# Side-chain replacements in a minibinder for an ArnR1-like domain

The target is an ArnR1-like winged helix-turn-helix domain-containing protein from Candidatus Nitrososphaera gargensis, possibly a single domain of it. The site in question spans helices, short strands and their connecting loops.

Target sequence: MQLMKIIEDSYLNGRGIMSVDELISALGSFDSFTLRRQILTLEGKGLVKKSERGYMLTEKGKQKLQDFLQKK

The starting binder, 80 residues long: SDRLARRVRRFVREAMRALQRRGSPEDAEAFALEFINFIERYASARSRREQRRAFRRFLALLARVSPVMRDITRDAAREL

In silico complex, binder last:
Amino acid sequence: MQLMKIIEDSYLNGRGIMSVDELISALGSFDSFTLRRQILTLEGKGLVKKSERGYMLTEKGKQKLQDFLQKK
Amino acid sequence: SDRLARRVRRFVREAMRALQRRGSPEDAEAFALEFINFIERYASARSRREQRRAFRRFLALLARVSPVMRDITRDAAREL
């Protein structure tokens, strides 16, 4: 709940388009705790950051994802 | 309608379960990174068509990550 409040504080603008928190809420009772924990881990590694609209990849995160896709 | 959102929820649930059973830590990290990209595209979509397109792109990119994801994304893509 408390972590979801942090995400919710990011979504004041952009209504009419589903925000990150609205998407997570629409994911329902799925084990969002596990996915939330993974996102927080990525934030601690500097791969993602909070934005006004939720989470976004940092430049480091974009490079890491591109490395994954290129190896495959 | 909620149909697309329900399909997204179902897929994410199935993917996370599969990653826990058979996925590597690297697969799980790649999934989470691409999930954040997907959320941004989905949230920025201005129509249901754009939302569906964002989900299709998410599935396609995940299929490149590992065999575990390929099977699950194939099933989800057929339903879409």

All structures and outcomes here are computed, and none is confirmed by experiment. Each design is compared with the baseline, the best design so far. Initially this is the starting binder, which has no reliable predicted placement on the target.

## I36K and A45W

I36K with A45W appears to compromise predicted binding. The binder gains a charge in helix 2 and a bulky ring in the following loop. Neither version docks convincingly, so contacts cannot explain the decline.

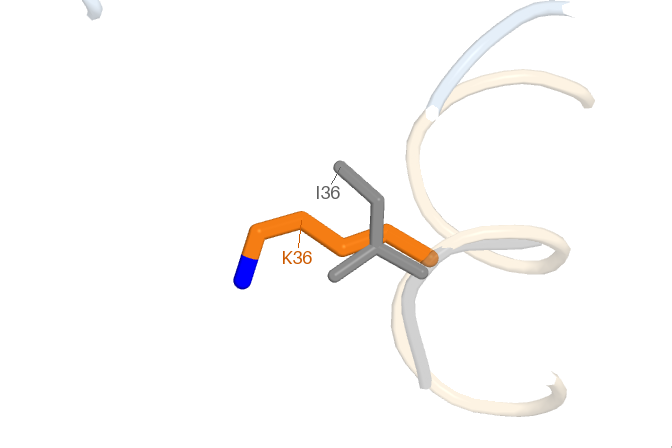
I36K, with the old binder overlaid on the new pose and no target residue near enough to draw (close-ups show old side chains gray, new ones orange and target residues blue). The close-ups each come from a single predicted structure, whose polar contacts are dashed; a bond that most other predictions lack is treated as absent in the text.

## R9L and I36P

The R9L/I36P variant's modelled grip is looser than before. Proline lacks the backbone NH that helices rely on and may disturb helix 2, but the pose remains too uncertain to assign blame.

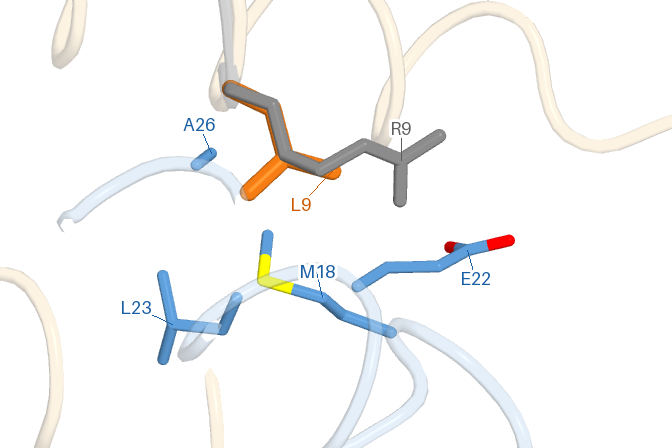
R9L near target M18, E22, L23 and A26, with the old binder overlaid.

## A28N, A32N, L33E and E40Y

Given A28N, A32N, L33E and E40Y, the binder is expected to bind worse. Three small or nonpolar side chains in helix 2 turn polar, while a glutamate becomes aromatic. There are still no dependable contacts to interpret.

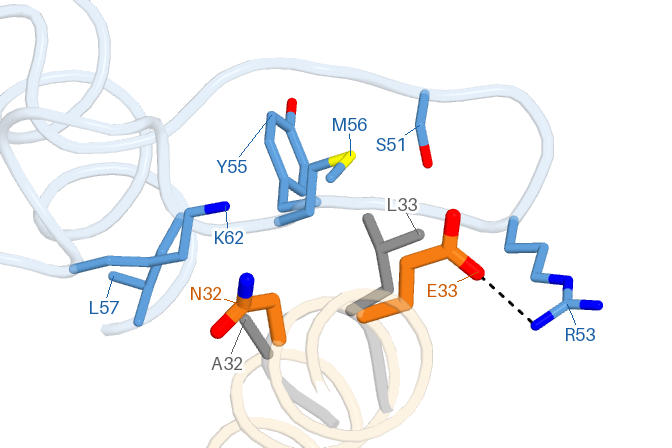
L33E and A32N near target Y55, M56 and L57, with the old binder overlaid.

## N37V, Y42M, S44A and V65S

Together, N37V, Y42M, S44A and V65S appear neutral for predicted binding. These replacements in helices 2 and 3 leave the placement unresolved and are not kept.

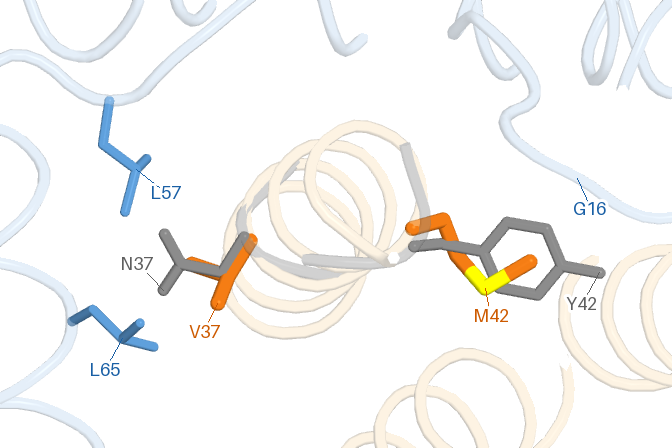
Y42M and N37V near target G16, L57 and L65, with the old binder overlaid.

## A43G and V65S

With A43G and V65S, the computed grip loosens. Both trim side chains, in helices 2 and 3 respectively. With no trustworthy pose, the cause is unclear, and the starting binder remains the baseline.

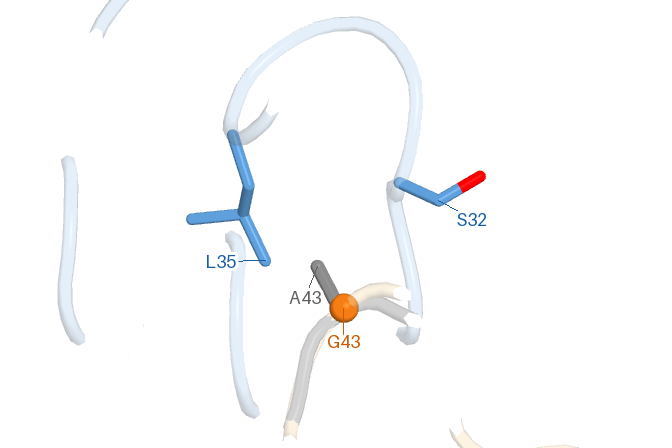
A43G near target S32 and L35, with the old binder overlaid.

## E34L and I39A

If the binder receives E34L and I39A, it is predicted to bind far better. A defined pose emerges, with binder L34 against target L65 and binder A39 against target V20.

Leucine plausibly suits its nonpolar neighbor better than charged glutamate, while alanine may let helix 2 approach more closely. Their separate contributions are unknown, and both enter the baseline.

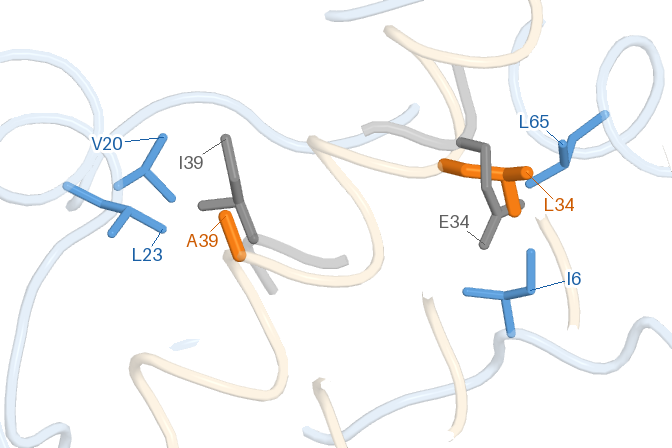
I39A and E34L with target I6, V20, L23 and L65.

## I36V, A43G and A60R

I36V, A43G and A60R appear to boost predicted binding. Binder V36 keeps isoleucine's contacts with target I39, Y55, M56 and L57 and adds V48. Binder F35 also reaches target I39, suggesting that the shorter valine lets the helix settle in.

G43 gives up alanine's faint contacts, binder Y42 leaves target M18, and position 60 stays off the interface. All three replacements carry forward as a group.

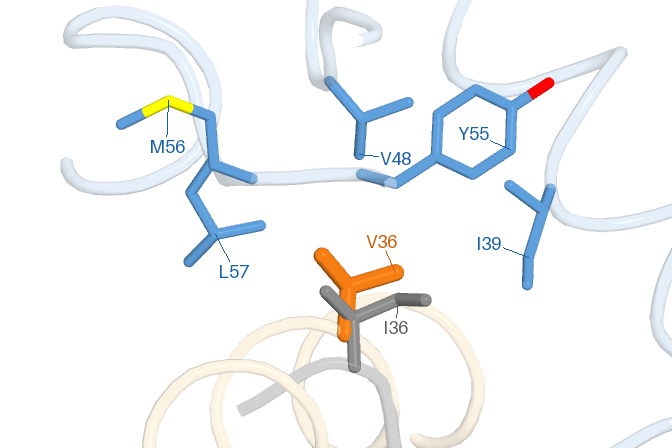
I36V among target I39, V48, Y55, M56 and L57.

## L33F, A45K, L61V and V65W

The L33F/A45K/L61V/V65W variant's predicted grip is far looser. Binder L33 lies against target L42, L47, K64, L65 and F68; phenylalanine trades L47 and F68 for L57 and G61. Binder W65 loses target L69, while positions 45 and 61 change little.

Binder E29, A32 and L34 also lose packing, so the larger rings may be prying the surfaces apart.

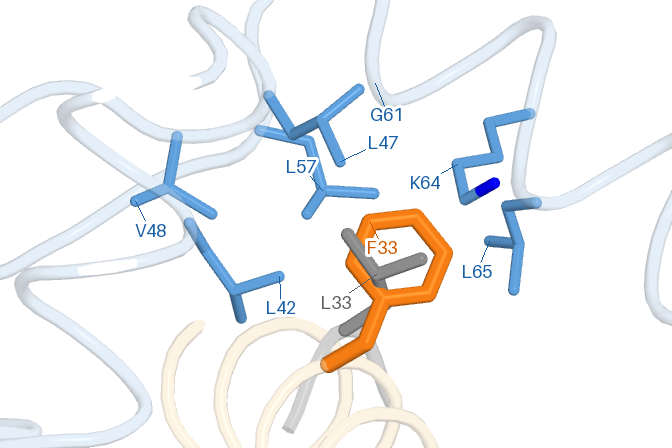
L33F with target L42, L47, L57, G61, K64 and L65.

## R9V, A28Q, N37A and R41S

With R9V, A28Q, N37A and R41S, the binder is expected to bind better. In helix 1, V9 retains arginine's contacts with target A26 and L27 and adds L23, a nonpolar patch that plausibly prefers valine. Binder R13 gains hydrogen bonds to the backbone of target A26 and L27.

Positions 28 and 37 still only graze the target, and 41 makes no lasting contact. The whole set joins the baseline.

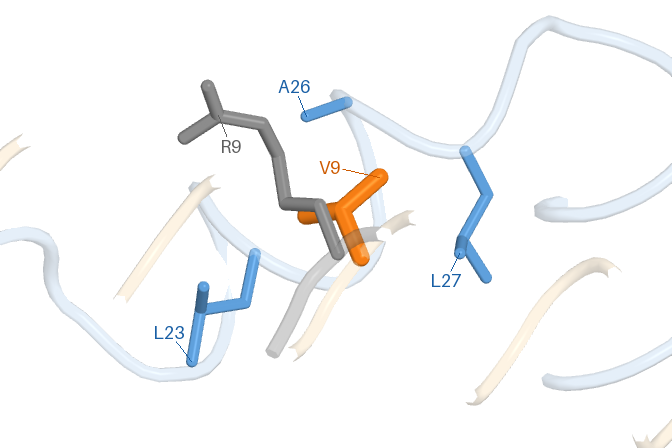
R9V beside target L23, A26 and L27.

## V36I and A39P

V36I with A39P appears to compromise predicted binding severely. Both positions keep their partners, yet the pose shifts: binder V9, A32 and L33 lose target L27, L42 and L47, respectively. Proline may distort helix 2, though isoleucine's extra bulk could contribute.

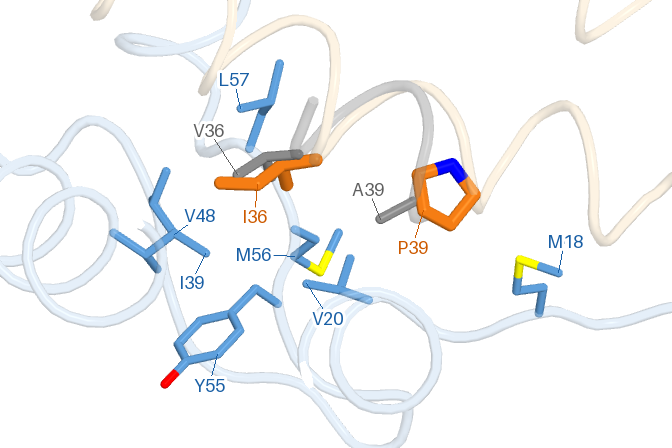
V36I and A39P with target V20, I39, V48, Y55, M56 and L57.

## Q28H, V36L, R48A and R49K

The Q28H/V36L/R48A/R49K variant has a looser modelled grip. Binder L36 loses target M56, binder A32 and L33 lose some packing, and R13 drops its hydrogen bond to target A26. The other replaced positions make little or no contact, so leucine's longer shape is a reasonable suspect.

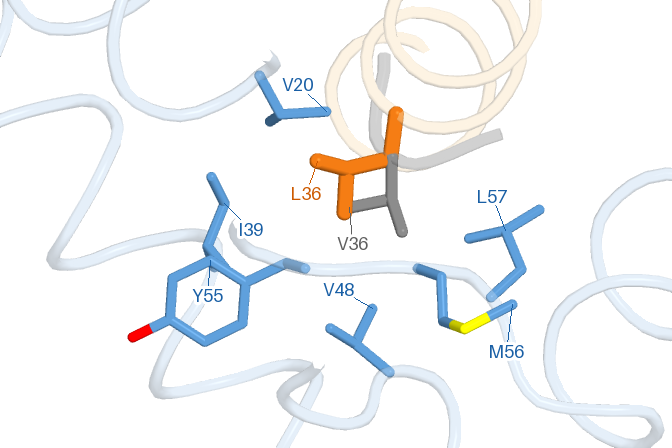
V36L with target V20, I39, V48, Y55, M56 and L57.

## R13N, L33F and R46K

Given R13N, L33F and R46K, the binder is predicted to bind far worse. Short, neutral asparagine gives up arginine's backbone hydrogen bonds and its salt bridge to target D31. Binder F33 again loses target L47 and F68, K46 only brushes target Y11, and the pose moves. Lost polar contacts and crowding could both be responsible.

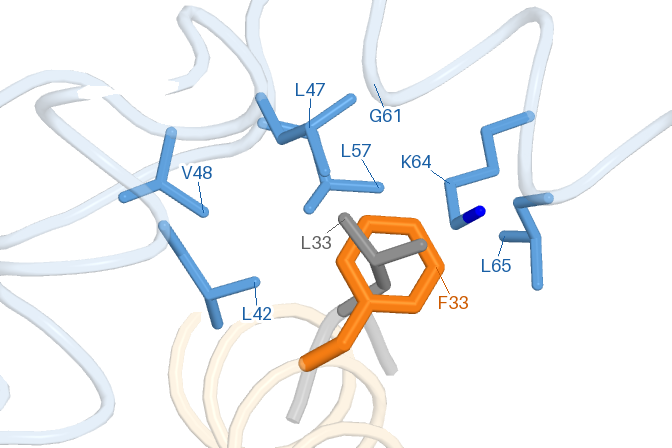
L33F with target L42, L47, V48, L57, G61, K64 and L65.

## E40Y and V65S

E40Y and V65S appear to strengthen predicted binding. Binder Y40 keeps glutamate's contact with target M56 and adds R53; an aromatic ring offers a broad face to both methionine and arginine. Binder S65 trades valine's packing against target F68 and L69 for glancing contact.

Elsewhere, binder D2 gains a hydrogen bond to the backbone of target M18, and binder E29 forms a salt bridge with target K64. Both replacements are kept. Each appeared earlier in unsuccessful combinations, a reminder that context matters.

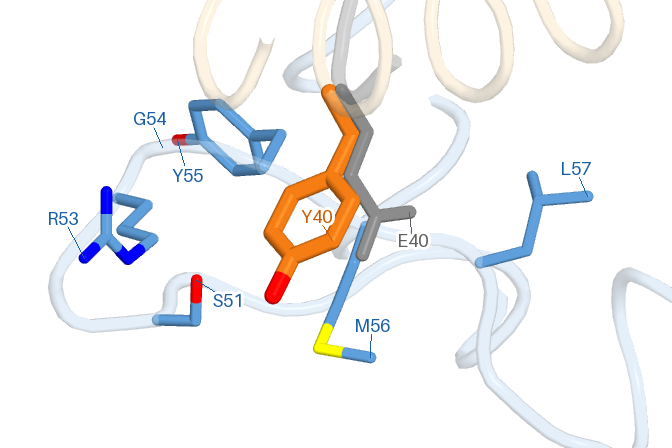
E40Y with target R53, Y55, M56 and L57.

## V36I, Y40E, R48E and Q51E

With V36I, Y40E, R48E and Q51E, the computed grip is looser. Binder I36 loses target V48, and E40 loses target R53 while only skimming M56. Binder positions 48 and 51 give up light contact with target I17, and the D2 hydrogen bond disappears. Glutamate's opposite charge to R53 seems not to make up for the lost packing.

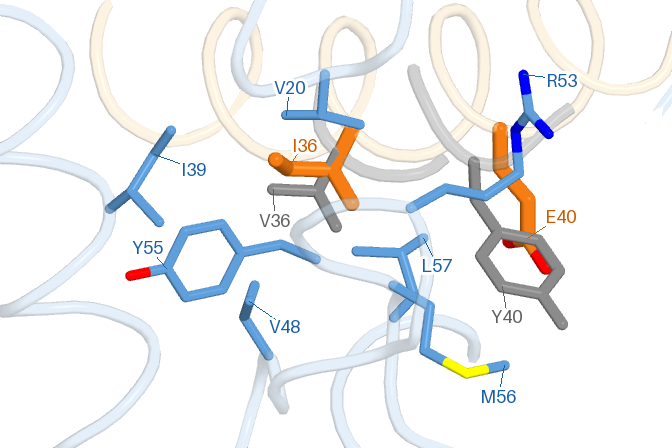
V36I and Y40E with target I39, V48, R53, Y55, M56 and L57.

## L33Y and Y40F

If the binder is given L33Y and Y40F, it is expected to bind worse. Binder Y33 gains target L47 and K64 but loses L57, which binder A37 also releases. F40 preserves tyrosine's contacts with target R53 and M56. This points toward the ring at 33, although the missing hydroxyl at 40 may matter too.

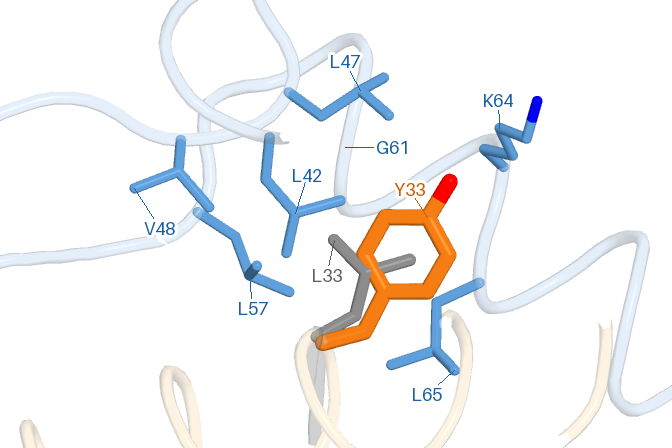
L33Y with target L42, L47, L57, K64 and L65.

## A39E and Q51M

A39E with Q51M appears to weaken predicted binding. Binder M51 packs against target L12 and I17, where glutamine only brushed I17. Binder E39 still meets target V20, but putting a charge on that nonpolar surface probably costs more than the added packing returns.

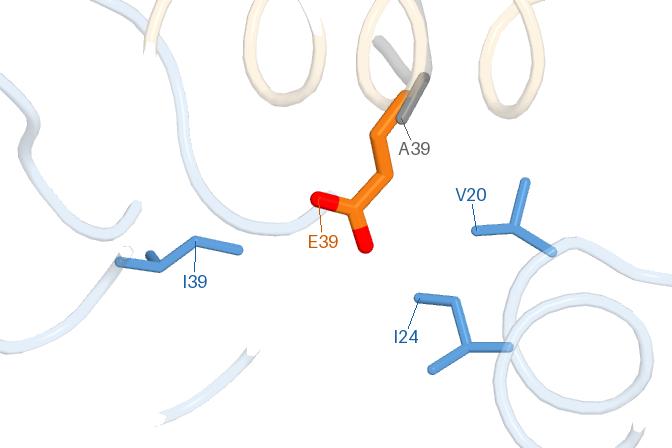
A39E beside target V20, I24 and I39.

## What this target wants from a binder

The best design is the baseline reached with E40Y and V65S. It has a confidently modelled interface and is predicted to bind far better than the start. It also carries R9V, A28Q, E34L, I36V, N37A, I39A, R41S, A43G and A60R.

Its sequence: SDRLARRVVRFVREAMRALQRRGSPEDQEAFALLFVAFAYSYGSARSRREQRRAFRRFLRLLARSSPVMRDITRDAAREL

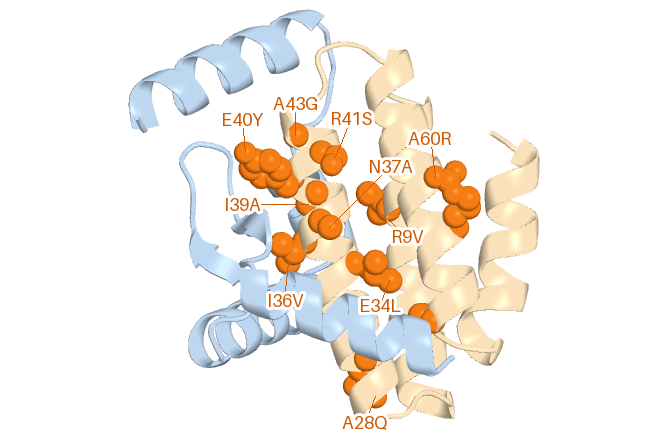
The final complex, with the target pale blue, the binder pale orange and side chains that differ from the start as orange spheres.

Because replacements came in groups, single-position preferences are inferences. The predictions favor a closely fitted, nonpolar face on binder helix 2: leucines at 33 and 34 against target L65, phenylalanine at 35 against target I24, L35 and I39, compact valine at 36 among target I39, V48 and Y55 to L57, and alanine at 39 against target V20.

Around this core, they favor an aromatic residue at 40 over target R53 and M56, and valine at 9 and arginine at 13 by target L27. Binder E29 and D27 supply acidic partners for the target's lysines.

The predictions argue against rings at 33, side chains larger than valine at 36, proline within helix 2, and charge at 34 or 39.